Q: What surface does the antibody cover on this bacterial mRNA 3'-end processing factor?

The target sequence: MAHANPIQIQKYLKGVDYPAHKADLIKNAKKMGADDNVCASLEQLPDKEFQTPADVSEEFKGNSDDQVRH

The starting Fv, numbered sequentially along each chain: VH: EVQLVESGAEVKKPGASVKVSCKASGYTFTNYAMHWVRQAPGQRLEWMGWILVKYDKPKYSQKFQDRVTITRDTSASTAYMELSSLRSEDTAIYYCARLPEFFNWYYEDDDDEEEDYWGQGTLVTVSS VL: QSALTQPASVSGSPGQSITISCTGTSSDVERFYFVSWFQQHPGKAPKLMLYDNSKRASGVSSRFSGSKSGNTASLTISGLQAEDEADYYCSSPVNVLRMVFGGGTKLTVL

Co-folded model of the target and the binder:
């Protein structure tokens, strides 16, 4: 199973008005032409209100050195 | 045209703080992140951090996170970087920059060529 | 955080092609998704040459090209010219929300 790259996911979230919920992110991603892998990754997000694009990216930190070094 | 104009050179003593300003013009300031990058004489570029201008949300390099504060004033189209507890090793040129990055807060066509924009650099000298 | 690894220096003669490498750790997929290259002449601010691995910035000569494979990105300069003598830095994202510069490579044109 392929995981979408967090940086690539943000490409499909351009233009989202924050604060935003998961459903709003997925709607925007589909509008931007996101494939099933990107949409599946967004579906794994917690069902909460995200205040900034950076807060969405924080949920994908498990793939980075910064996450390892906490 | 896009311009980033930084505040003038500063001389500081160890233990002091410095706050460098970066005034942006020629574009919608809130649509882009602003980066801060420094370079000590003869040394490599070091990324210090950035700020999501629209959201007042900074992120810092691990090296500097205990001493750096990045802020902005949207009414003045100005970003700021403050570095505290200065040491002689902090003697460097400090740049603000609008760089290509993995976030784009405004919907634009990604097929256009990108440009970077840098301030002129602010020399901060830390000496006793 | 950790610098991306670049050779300290490379050299070439006018008209030749040279390649500068930029290598990160294999465990950070984000590190090489969006790789940029900057040129810096002495006393000047850096200037973007390539972004998104291989896209040329505005006004950059087609002599500059970029690629990546796995955890290594490459900048290639063909038809080397005296004015290409400069320091070259790669950059990439680290841990999603941060970026890093490589240690820099001094290009000498002999």
């Amino acid at each position: 199973m392929a995981h979408a790259n967090p940086i690539q996911i943000q490409k499909y979230l351009k233009g989202v008005d924050y604060p935003a919920h998961k459903a709003d992110l997925i709607k925007n991603a589909k509008k931007m032409g996101a494939d099933d892998n990107v949409c599946a990754s967004l579906e794994q997000l917690p069902d909460k209100e995200f205040q900034t694009p950076a807060d969405v990216s924080e949920e994908f930190k498990g793939n980075s050195d910064d996450q390892v070094r906490h | 045209e896009v311009q980033l104009v930084e505040s003038g050179a500063e001389v500081k003593k160890p233990g002091a703080s410095v706050k460098v300003s970066c005034k942006a013009s020629g574009y919608t300031f809130t649509n882009y992140a602003m980066h801060w990058v420094r370079q000590a004489p003869g040394q490599r570029l070091e990324w210090m951090g950035w700020i999501l201008v629209k959201y007042d949300k900074p992120k810092y390099s691990q090296k500097f996170q205990d001493r750096v504060t990045i802020t902005r004033d949207t009414s003045a189209s100005t970003a700021y970087m403050e570095l505290s507890s200065l040491r002689s090793e902090d003697t460097a040129i400090y740049y603000c920059a609008r760089l290509p990055e993995f976030f784009n807060w405004y919907y634009e066509d990604d097929d256009d060529e990108e440009e970077d924009y840098w301030g002129q650099g602010t020399l901060v000298t830390v000496s006793s | 955080q950790s610098a991306l690894t670049q050779p300290a220096s490379v050299s070439g003669s006018p008209g030749q092609s040279i390649t500068i490498s930029c290598t990160g750790t294999s465990s950070d997929v984000e590190r090489f998704y969006f790789v940029s290259w900057f040129q810096q002449h002495p006393g000047k601010a850096p200037k973007l040459m390539l972004y998104d691995n291989s896209k040329r910035a505005s006004g950059v000569s087609s002599r500059f090209s970029g690629s990546k494979s796995g955890n290594t990105a490459s900048l290639t300069i063909s038809g080397l010219q005296a004015e290409d003598e400069a320091d070259y830095y790669c950059s990439s994202p680290v841990n999603v929300l941060r970026m890093v510069f490589g240690g820099g490579t001094k290009l000498t044109v002999l």

A: It covers two helical stretches and their neighboring loops. One side carries the target's Ile7, Gln10 and Lys14. On the other, Tyr18 and Pro53 offer nonpolar surface near the acidic Asp55 and Glu58. All structures and binding outcomes here are predictions from modelled interfaces, not measurements.

Q: How does the first round, VL R31Y in CDR-L1, fare?

A: It ranks level with the start, which remains the working design. Arg31 has no steady contact, whereas tyrosine lies against the target's Asn5, Ile7 and Ser64. However, the pose shifts and CDR-H3 loses several contacts, perhaps cancelling the gain.

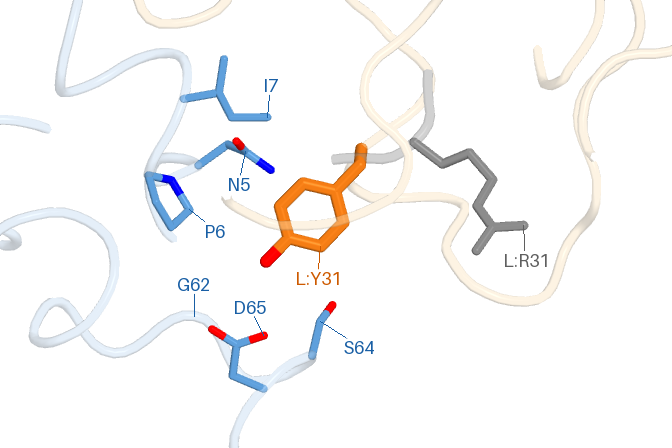
VL R31Y near the target's Asn5, Ile7 and Ser64, with the old side chain gray, the new one orange and target residues blue. Throughout, dashed lines are the polar contacts of just the one model drawn; some don't hold up in repeat predictions, and the text doesn't count them.

Q: What about VH Y107I in CDR-H3?

A: The ranking holds steady, and Tyr107 stays. Both side chains rest on the target's Met32, so a ring seems unnecessary. VH Asp110 loses its salt bridge to the target's Lys14 without evident cost.

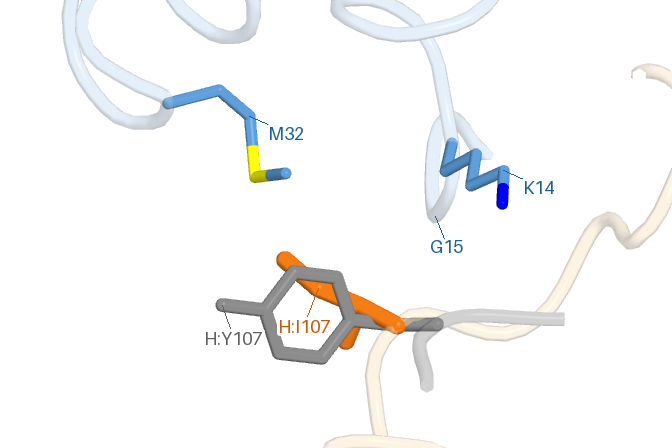
VH Y107I with the target's Lys14, Gly15 and Met32.

Q: And VH F103R + VH N104D + VL S27H?

A: The set ties with the working design and is not adopted. In CDR-H3, Arg103 gives up phenylalanine's contacts with the target's Gln10 and Ser57, while Asp104 reaches Lys11 and turns a contact with Lys14 into a salt bridge. VH Trp105 picks up Gln10 and Ser57, possibly compensating. VL position 27 has no steady contact either way.

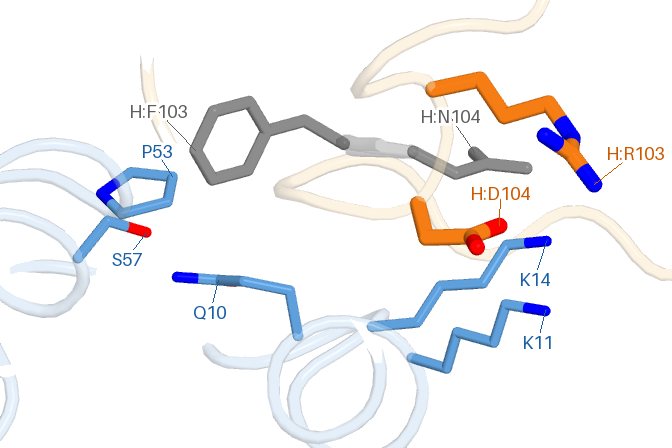
VH N104D + VH F103R with the target's Gln10, Lys11, Lys14, Pro53 and Ser57.

Q: What comes of VH Y55F + VH E108P + VL E30G?

A: This combination outperforms in silico and becomes the working design. In CDR-H2, Phe55 keeps tyrosine's contacts with the target's Tyr18, Thr52 and Pro53, suggesting the hydroxyl is dispensable. Pro108 grazes Lys14, where glutamate had no steady partner, and Gly30 gives up contact with Pro6 and Ile7. VH Phe103 gains Pro53, while VH Asp110 loses its salt bridge. No single replacement can take the credit.

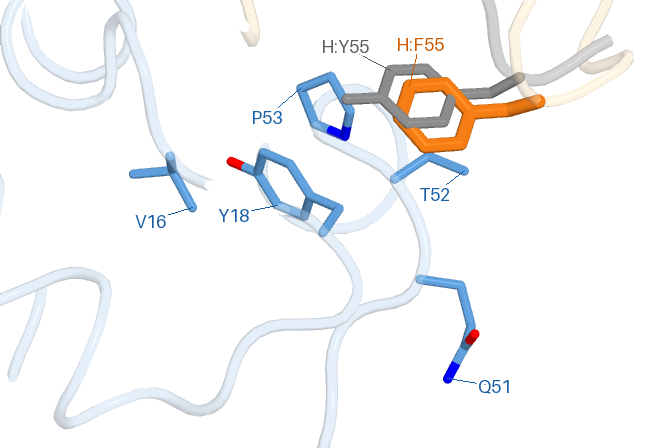
VH Y55F with the target's Tyr18, Thr52 and Pro53.

Q: How about VH F55I + VH F103N + VL Y33T?

A: It ranks far worse and is dropped. Previously, Phe55 covered the target's Tyr18, Thr52 and Pro53, Phe103 met Gln10 and Pro53, and Tyr33 brushed Asn5 and Gln8. The variant has no reliable pose. Losing these rings together may remove too much packing surface.

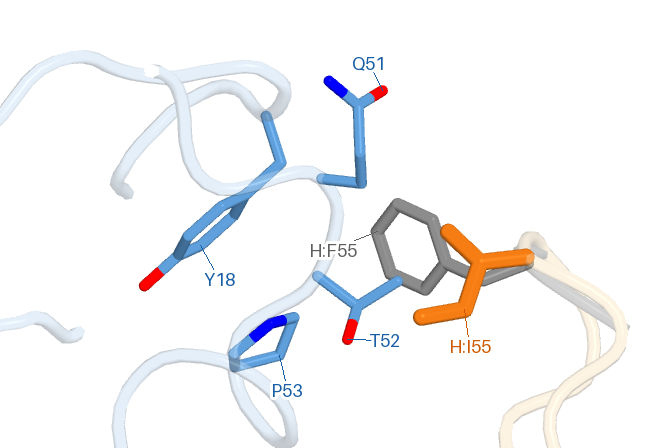
VH F55I laid onto the earlier design's pose, with the target's Tyr18, Thr52 and Pro53.

Q: What does VH K59R do in CDR-H2?

A: It underperforms in silico, so lysine stays. Either residue forms a salt bridge with the target's Glu58, but the pose moves, separating VL Val96 from Ile7 and VL Leu97 from Lys61. Arginine's bulkier tip may keep the pairing at its neighbors' expense.

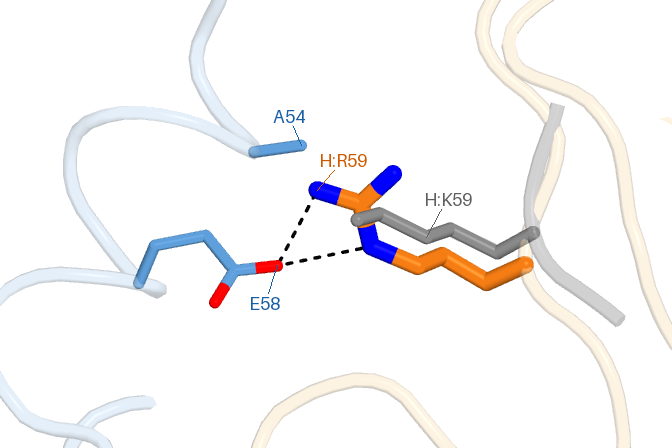
VH K59R with the target's Ala54 and Glu58.

Q: And VL L97Y in CDR-L3?

A: Tyrosine ranks worse and is set aside. Leucine sits against the target's Ala54, Glu58 and Lys61, while the variant cannot be placed with confidence. A long, rigid ring may fit this helix face poorly.

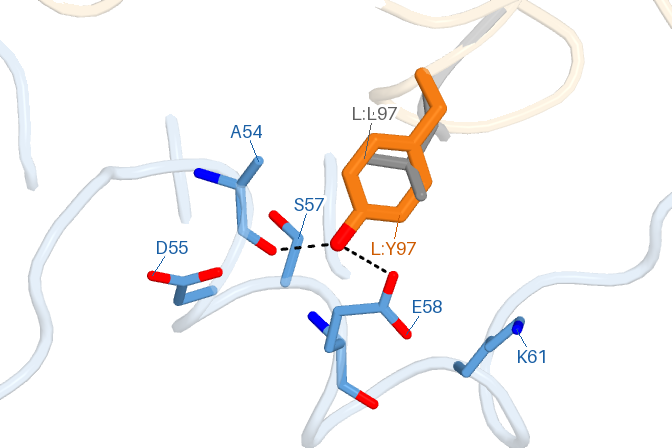
VL L97Y with the target's Ala54, Glu58 and Lys61.

Q: Where does VH L52V + VH K57L + VH F102L land?

A: It underperforms heavily in silico and is discarded. In the working design, Leu52 touches the target's Pro53, Lys57 lies on Ala54 and pairs with Asp55, and Phe102 skims Ile7 and Gln10. No dependable pose emerges. Leucine cannot form that salt bridge, but the other replacements may share the blame.

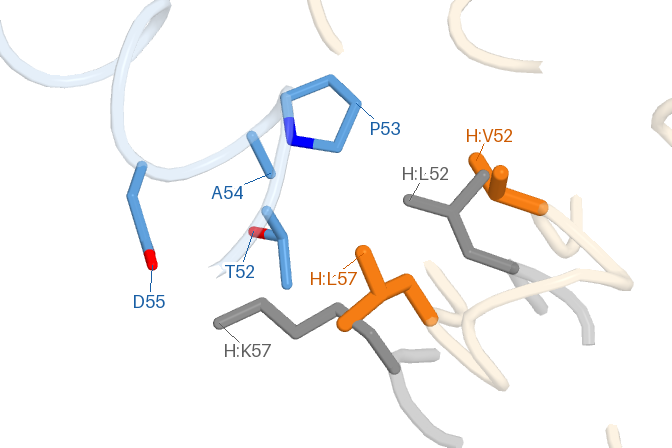
VH K57L + VH L52V with the target's Pro53, Ala54 and Asp55.

Q: What happens with VH L52K + VH P108F + VL F34L?

A: The ranking is much worse, so the working design stands. The original residues meet the target's Pro53, Lys14 (lightly) and Ile7, respectively, and the variant's pose is uncertain. A charge beside Pro53, a loosened CDR-H3 or less cover for Ile7 could each contribute.

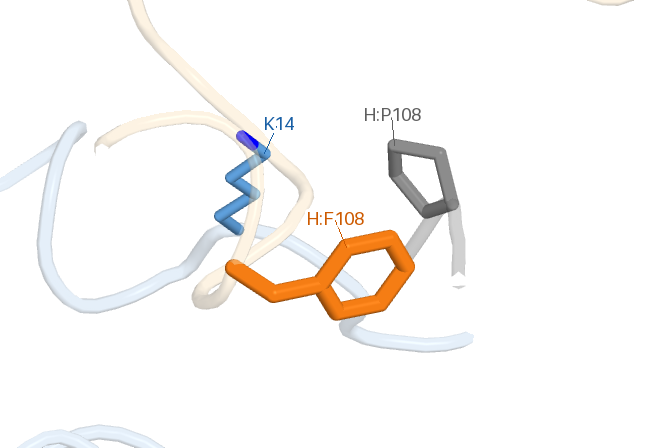
VH P108F laid onto the earlier design's pose, with the target's Lys14.

Q: How does VL V94S in CDR-L3 fare?

A: Serine ranks better and is carried forward. Valine has no steady contact, and serine only grazes the target's Ile7. VL Leu97 regains Ser57, while VL Phe34 and Val96 lose Ile7, and Val96 also loses Pro6. These contacts do not readily explain the gain.

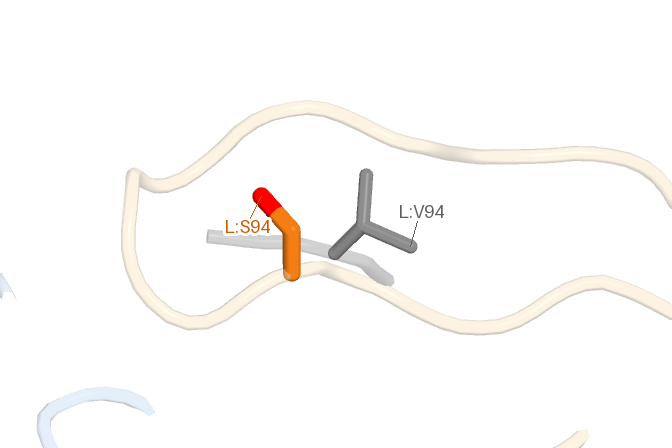
VL V94S, with no target residue close enough to be drawn.

Q: And VL V96N, in the same loop?

A: It outperforms in silico and joins the working design. Valine rests on the target's Lys61, which asparagine merely brushes, but neighboring VL Asn95 gains contact with Pro6. A polar residue may suit this spot or help the loop settle.

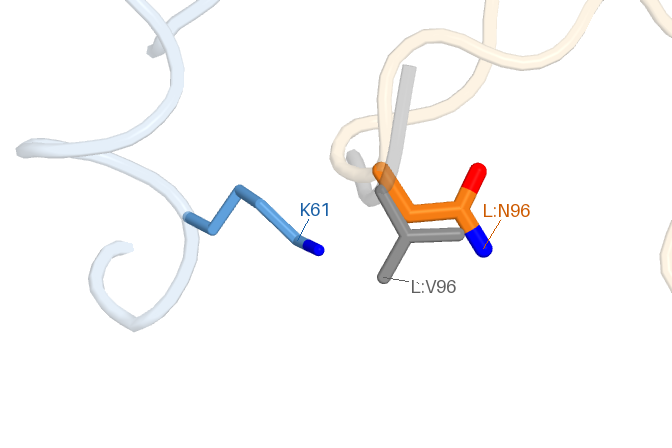
VL V96N with the target's Lys61.

Q: What about VH F102L alone?

A: Leucine ranks worse, and phenylalanine is retained. The ring now spans the target's Ile7 and Gln10, whereas leucine reaches only Ile7. VL Asn95 also loses its hydrogen bond to Asn5. The broader side chain appears to bridge this helix surface better.

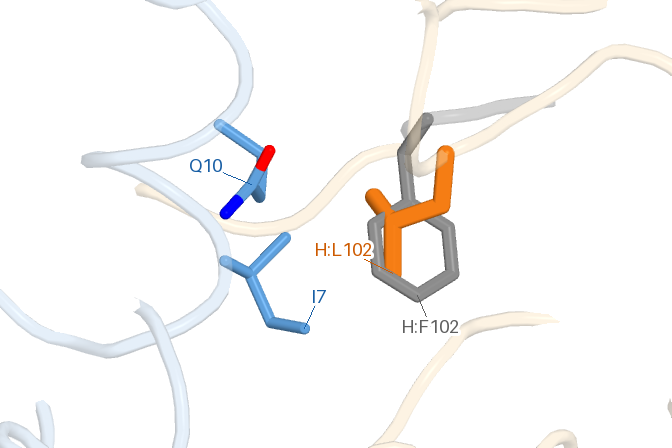
VH F102L with the target's Ile7 and Gln10.

Q: What is the result of VH F55P?

A: It ranks far below the working design and is rejected. Phenylalanine covers the target's Tyr18, Thr52 and Pro53, while proline yields no trustworthy pose. It probably lacks the reach and may distort CDR-H2.

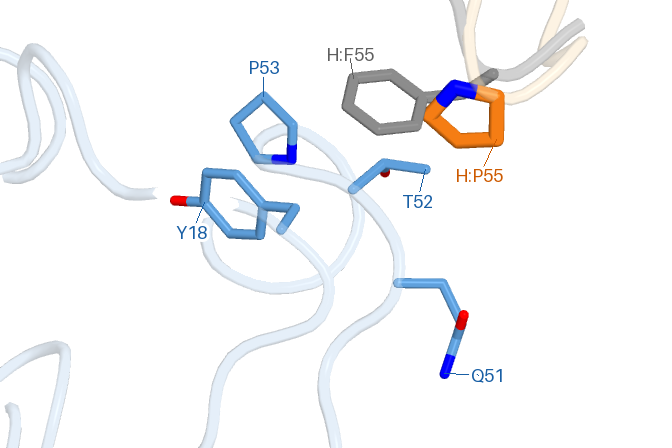
VH F55P laid onto the earlier design's pose, with the target's Tyr18, Thr52 and Pro53.

Q: And VL L97K?

A: Lysine underperforms by a wide margin in silico, so leucine remains. Leu97 now lies along the target's Ala54, Ser57 and Glu58, and the variant has no convincing placement. Together with the tyrosine result, this suggests a need for compact nonpolar packing, despite the nearby acid.

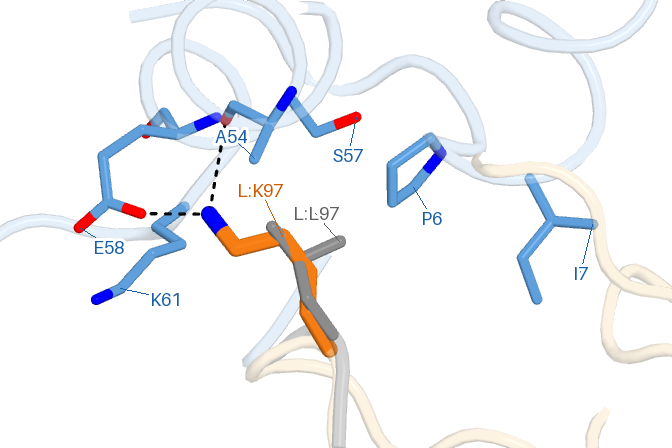
VL L97K with the target's Ala54, Ser57, Glu58 and Lys61.

Q: How does VL N95S + VL N96I + VL M99Y do?

A: This CDR-L3 set ranks much worse and is not kept. Asn95 hydrogen-bonds to the target's Asn5 and rests on Pro6, whereas serine only skims Pro6, Ile7 and Lys61. Position 96 still brushes Lys61, and 99 has no steady contact either way. VH Leu52 also loses Pro53. The missing hydrogen bond is a plausible cause, though it is not isolated.

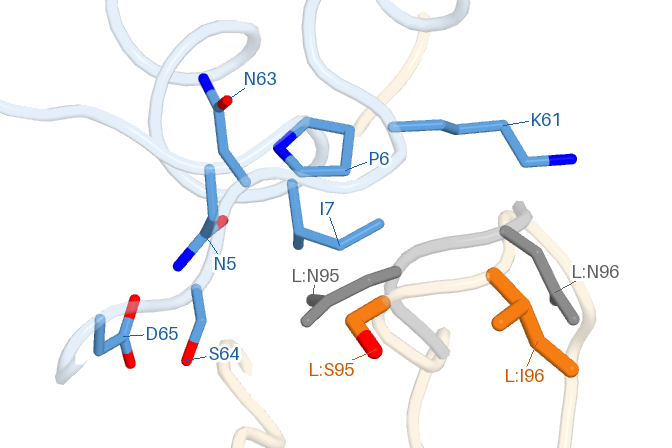
VL N95S + VL N96I with the target's Asn5, Pro6, Ile7 and Lys61.

Q: What about VH D110Q in CDR-H3?

A: The ranking is essentially unchanged, and aspartate stays. It has no steady partner by now, and glutamine only grazes the target's Lys14, so this charge seems to matter little.

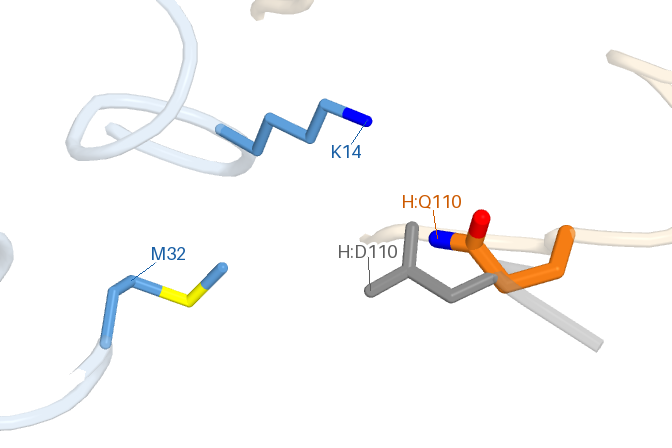
VH D110Q with the target's Lys14 and Met32.

Q: Which design is best overall?

A: The one carrying VH Y55F + VH E108P + VL E30G + VL V94S + VL V96N. It ranks far better than the start, with a confidently predicted interface.

Its sequence: VH: EVQLVESGAEVKKPGASVKVSCKASGYTFTNYAMHWVRQAPGQRLEWMGWILVKFDKPKYSQKFQDRVTITRDTSASTAYMELSSLRSEDTAIYYCARLPEFFNWYYPDDDDEEEDYWGQGTLVTVSS VL: QSALTQPASVSGSPGQSITISCTGTSSDVGRFYFVSWFQQHPGKAPKLMLYDNSKRASGVSSRFSGSKSGNTASLTISGLQAEDEADYYCSSPSNNLRMVFGGGTKLTVL

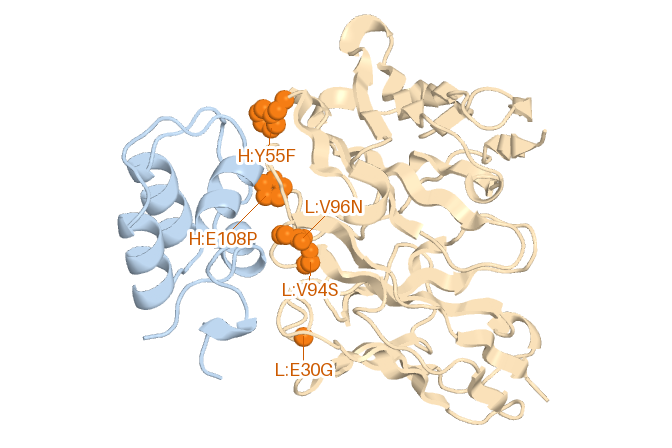
The whole final complex, with the target pale blue, the binder pale orange and side chains that differ from the start as orange spheres.

Q: What does this target want from a binder?

A: The predictions favor aromatic rings at VH 55, over the target's Tyr18 and Pro53, and at VH 102, across Ile7 and Gln10. They favor leucine at VL 97 against the Ala54 helix, lysine at VH 59 opposite Glu58, and small polar residues at VL 94 and 96.

Other modelled contacts lack a separate test: VH Leu52 and Phe103 on Pro53, VH Lys57 paired with Asp55, VL Tyr33 along Ile7 and Gln8, VL Asp52 paired with Lys11, and VL Asn95 bonded to Asn5.

The results argue against proline at VH 55, leucine at VH 102, arginine at VH 59, and tyrosine or lysine at VL 97. Extra contacts alone do not ensure stronger predicted binding, especially when the pose shifts and others are lost.